# Antibody Fv variants against an alphaproteobacterial phosphocarrier protein

Target phosphocarrier protein: MPVSNTSMSPATFWADDGTAGIVDRNSPDTPKTPGAPARQVTIVNRRGLHARASAAFARAAGAFRAEITVAKDDMSVPATSIMGLMMLGAARGDSIRLEATGDDAEAALVALETLVTERFGESE

Starting Fv: VH: EVQLVQSGAEVKKPGSSVKVSCKASGGNFRDYTISWVRQAPGQGLEWMGGIYLLVMFANYAQKFQGRVTITADESTSTAYMELSSLRSEDTAVYYCAREEDGDDEYGASWGQGTLVTVSS VL: NFMLTQPHSVSESPGKTVTISCTRSSGSIDSYYVYWYQQRPGSAPTTVIYRDSKRPSGVPDRFSGSIDSSSNSASLTISGLKTEDEADYYCQSDDSRRRIQVFGGGTKLTVL

Numbering is sequential along each chain. The target site comprised a hydrophobic helical patch (I82, M83, M86, M87), nearby arginines (R46, R47, R52, R92), and the acidic D94 and terminal E124. All structures, and all effects on binding, were computed rather than measured. Each candidate was built on and compared with the incumbent, the best design so far.

## Heavy-chain D31K

Heavy-chain D31, in CDR-H1, only grazed target R52. The lysine candidate was predicted to bind worse. It could not be placed reliably, but a positive charge near that arginine may have been repelled.

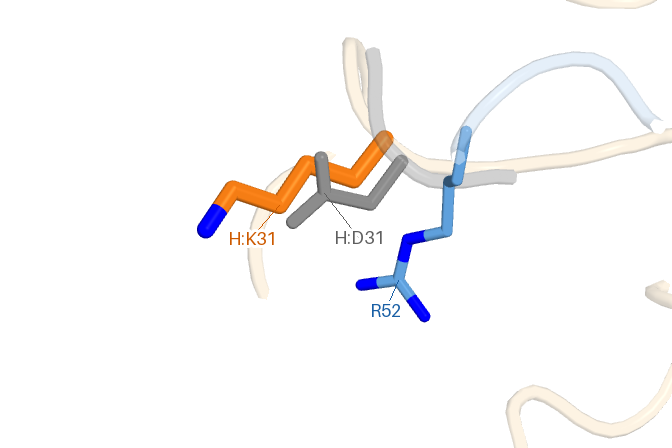
Heavy-chain D31K overlaid on the incumbent's pose near target R52, with the old side chain gray, the new orange and the target blue. The close-ups each come from a single predicted structure, whose polar contacts are dashed; only those that persist from model to model count as bonds in the text.

## Light-chain R99G

In CDR-L3, light-chain R99 hydrogen-bonded to the backbone of target M86 and rested against M87. The calculation disfavored glycine. No dependable pose emerged, and losing the side chain presumably sacrificed that packing.

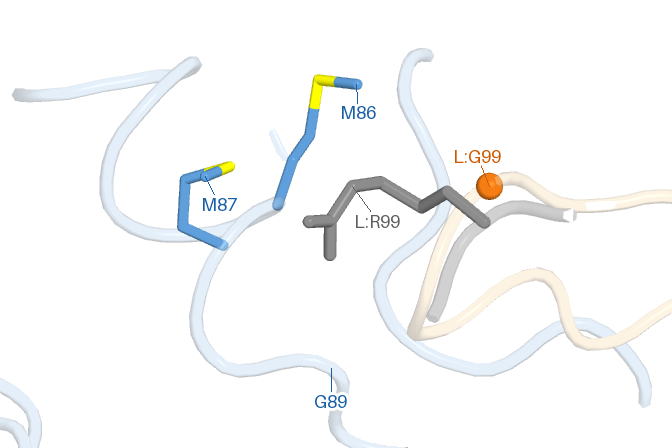
Light-chain R99G overlaid on the incumbent's pose, with target M86, M87 and G89.

## Heavy-chain G102A/light-chain Y33F

Heavy-chain G102 (CDR-H3) brushed target R52, while light-chain Y33 (CDR-L1) lay against target R46, R47 and E124, hydrogen-bonding to the last. The predicted effect was negative, and the binding geometry was uncertain. Phenylalanine lacks the hydroxyl for that bond, although alanine could also have constrained CDR-H3.

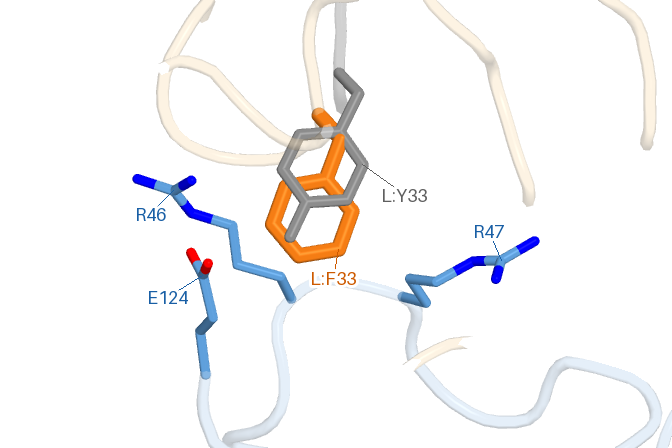
Light-chain Y33F with target R46, R47 and E124.

## Heavy-chain D101E/light-chain D30G

Heavy-chain D101 (CDR-H3) formed a salt bridge with target R52, and the backbone of light-chain D30 (CDR-L1) hydrogen-bonded to target R46 and R92. The candidate was roughly equivalent by the score and was not retained. In a shifted pose, the glutamate packed against R52 without the bridge. Glycine kept the backbone bonds, which need no side chain.

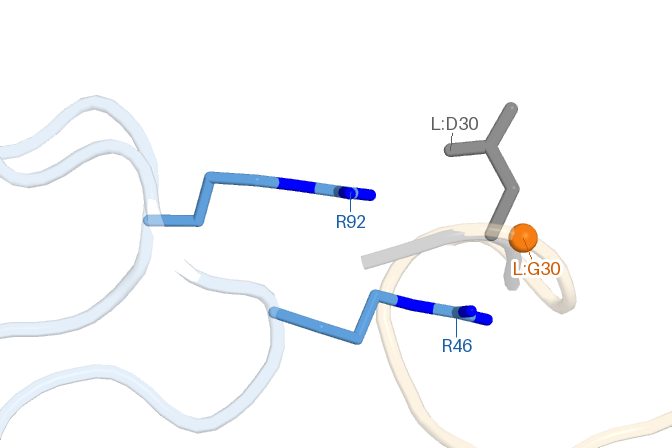
Light-chain D30G with target R46 and R92.

## Heavy-chain L54F

Heavy-chain L54, in CDR-H2, sat against target A55. With phenylalanine, the Fv was less likely to bind, by the model. Its placement was unresolved, but the ring may have been too bulky for this helical surface.

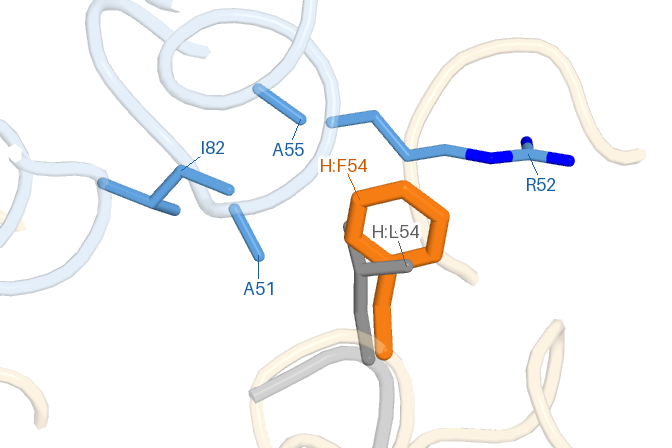
Heavy-chain L54F overlaid on the incumbent's pose, with target A51, R52, A55 and I82.

## Heavy-chain F57Y/light-chain R99S

Heavy-chain F57 (CDR-H2) covered target M83 and M87, and light-chain R99 engaged target M86 and M87. The pair of swaps was inferior by the score and gave no trustworthy pose. A hydroxyl beside the methionines, or serine's short reach, could have been responsible.

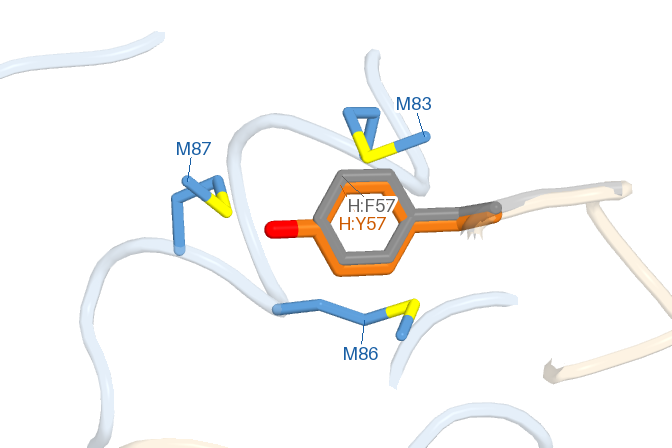
Heavy-chain F57Y overlaid on the incumbent's pose, with target M83, M86 and M87.

## Heavy-chain N59Y/E100K

Heavy-chain N59 (CDR-H2) had no persistent target contact, whereas heavy-chain E100 (CDR-H3) was salt-bridged to target R47. The candidate was predicted to bind better and became the incumbent. The tyrosine found no stable partner, and the lysine only skimmed R47. However, the pose moved, adding hydrogen bonds from heavy-chain D101 to target H50 and from heavy-chain D103 to the target S123 backbone. These may have outweighed the lost bridge, though neither swap could be credited alone.

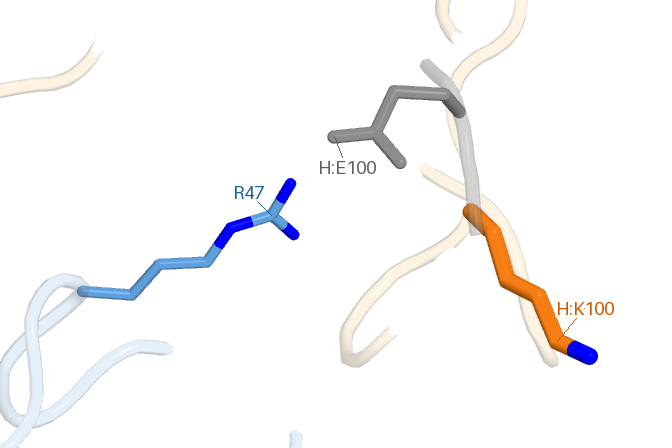
Heavy-chain E100K with target R47.

## Light-chain R99H

Light-chain R99 still contacted target M87 and the M86 backbone. Histidine was favored by the calculation and carried forward. It preserved both interactions and also packed against target M8 and M86, while the shifted pose lost the hydrogen bond from light-chain Y35 to target R47. A compact polar ring may fit the methionines better than arginine does, while offering surface that glycine and serine lack.

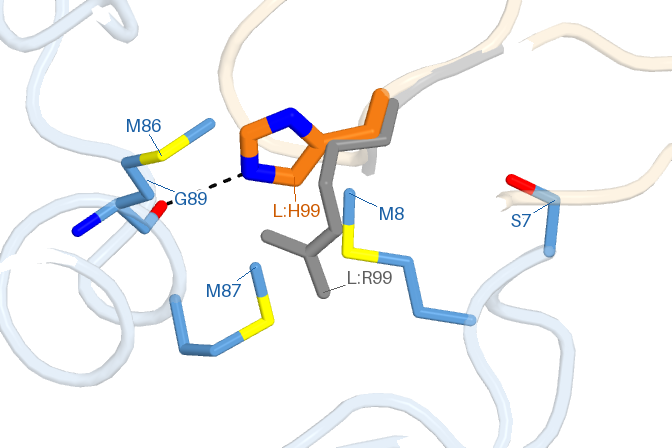
Light-chain R99H with target S7, M8, M86, M87 and G89, the previous Fv overlaid on the new pose.

## Heavy-chain V55W/light-chain D52W

Heavy-chain V55 (CDR-H2) nestled against target I82 and M83, and light-chain D52 (CDR-L2) formed a salt bridge with target R46. The predicted effect was strongly negative, and no reliable complex was obtained. Crowding of the hydrophobic patch and loss of the charge pair were both plausible causes.

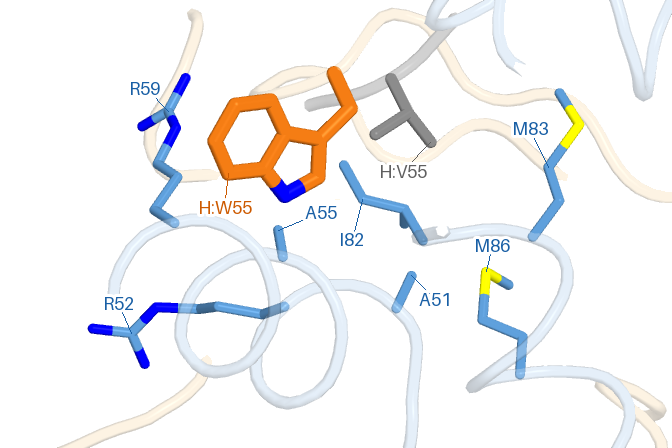
Heavy-chain V55W with target residues including I82, M83 and M86.

## Heavy-chain Y52M/D103Y

Heavy-chain Y52 (CDR-H2) leaned on target M86, while heavy-chain D103 hydrogen-bonded to the backbone and side chain of target S123. This candidate was far inferior by the score. Its pose was undetermined, but it gave up both an aromatic packing surface and a small hydrogen-bond acceptor, and either may have mattered.

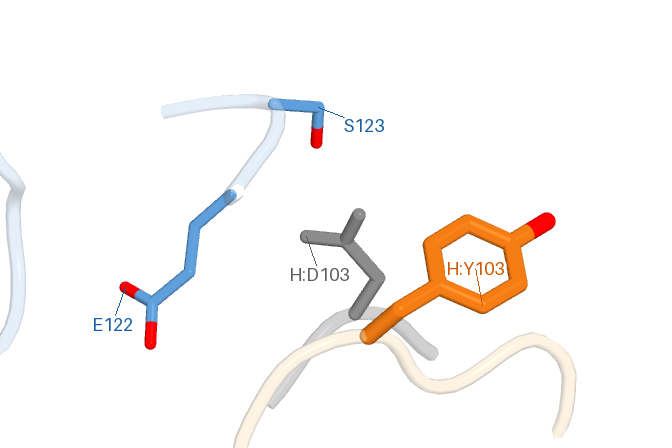
Heavy-chain D103Y with target E122 and S123.

## Heavy-chain D101S/light-chain I100T

In the incumbent, heavy-chain D101 lightly contacted target R47, H50, A51 and R52, and light-chain I100 (CDR-L3) had no lasting target contact. The candidate was predicted to bind much worse. Serine made a backbone hydrogen bond to R52, and threonine remained unengaged. The pose shifted, losing the incumbent's salt bridges from heavy-chain D31 to target R52 and from light-chain K54 to target E124. Removing an acid near the arginines possibly contributed, but that swap was not tested alone.

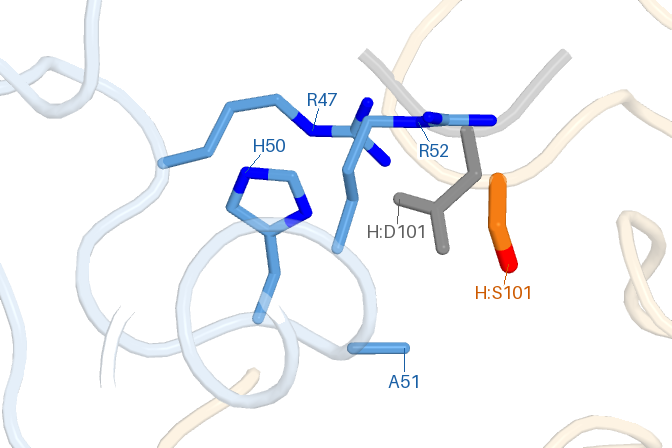
Heavy-chain D101S with target R47, H50, A51 and R52.

## Light-chain R97L/R98S

In CDR-L3, light-chain R97 lay across target G89 and A91 and formed a salt bridge with D94, whereas light-chain R98 made no consistent contact. The calculation strongly disfavored the swaps and produced no credible pose. Leucine's inability to pair with target D94 was a likely factor, although the serine may have contributed.

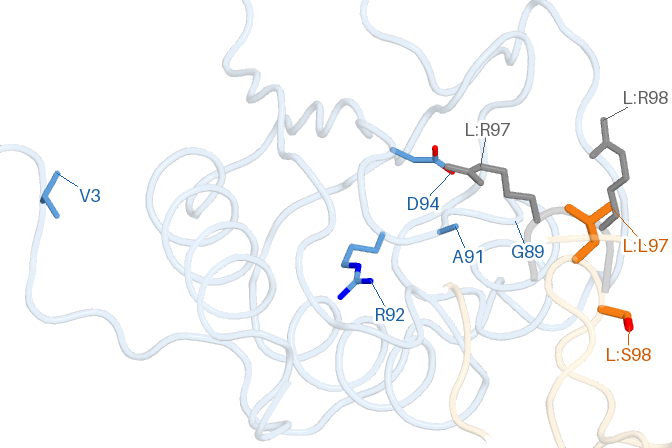
Light-chain R97L/R98S with target V3, G89, A91, R92 and D94.

## Heavy-chain E105D

Heavy-chain E105, in CDR-H3, had no regular partner on the target. The aspartate candidate was superior by the score and replaced the incumbent. The shorter acid formed a salt bridge with target R47. As the pose adjusted, heavy-chain D101 gained a backbone hydrogen bond to target R47 and packing on H50, and heavy-chain D104 bridged to target R52. Salt bridges from heavy-chain D31, heavy-chain E99 and light-chain K54 were lost, so the gain probably reflected a better-seated loop more than added charge pairing.

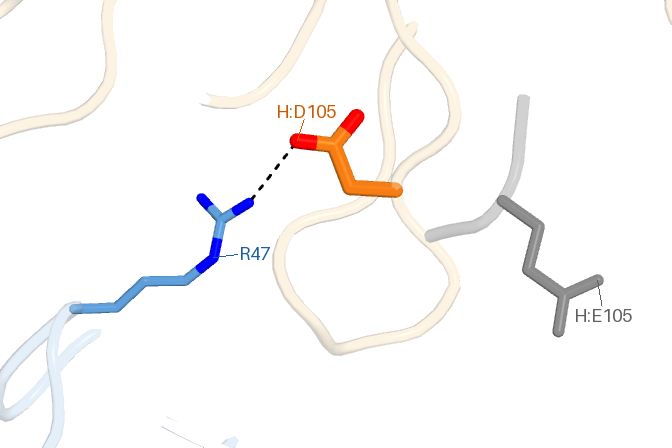
Heavy-chain E105D with target R47, the previous Fv overlaid on the new pose.

## Light-chain Y35F

In this incumbent, light-chain Y35 (CDR-L1) again hydrogen-bonded to target R47. Phenylalanine made binding less likely, by the model. The pose moved and the ring made no sustained target contact, suggesting that the hydroxyl had been the useful part.

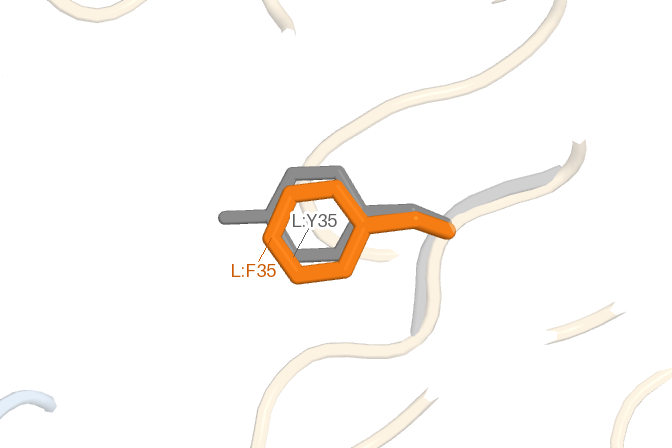
Light-chain Y35F, the previous Fv overlaid on the new pose, with no target residue near enough to draw.

## The resulting Fv and the target's preferences

The best design combined heavy-chain N59Y/E100K/E105D with light-chain R99H, and was predicted to bind far better than the start, through a confidently modelled interface.

Final Fv: VH: EVQLVQSGAEVKKPGSSVKVSCKASGGNFRDYTISWVRQAPGQGLEWMGGIYLLVMFAYYAQKFQGRVTITADESTSTAYMELSSLRSEDTAVYYCAREKDGDDDYGASWGQGTLVTVSS VL: NFMLTQPHSVSESPGKTVTISCTRSSGSIDSYYVYWYQQRPGSAPTTVIYRDSKRPSGVPDRFSGSIDSSSNSASLTISGLKTEDEADYYCQSDDSRRHIQVFGGGTKLTVL

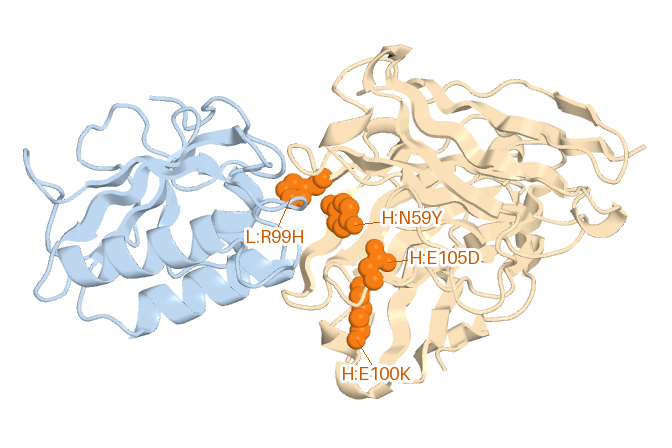
The final complex, with the target pale blue, the Fv pale orange and side chains differing from the start as orange spheres.

The predictions favored covering the target's hydrophobic helical surface with heavy-chain Y52, L54, V55 and F57, joined by the hydrogen-bonding ring of light-chain H99. Opposite target R46, R47 and R52 they favored short acids, namely light-chain D52 and heavy-chain D101, D104 and D105. Heavy-chain D103 held target S123, the hydroxyls of light-chain Y33 and Y35 reached target E124 and R47, and light-chain R97 paired with target D94. Light-chain D30 and Y32 contributed through their backbones.

Single swaps argued against lysine at heavy-chain 31, a bulkier ring at heavy-chain 54, glycine at light-chain 99 and loss of the hydroxyl at light-chain 35. The largest predicted losses all involved removing a charged interface residue, though always alongside a second swap.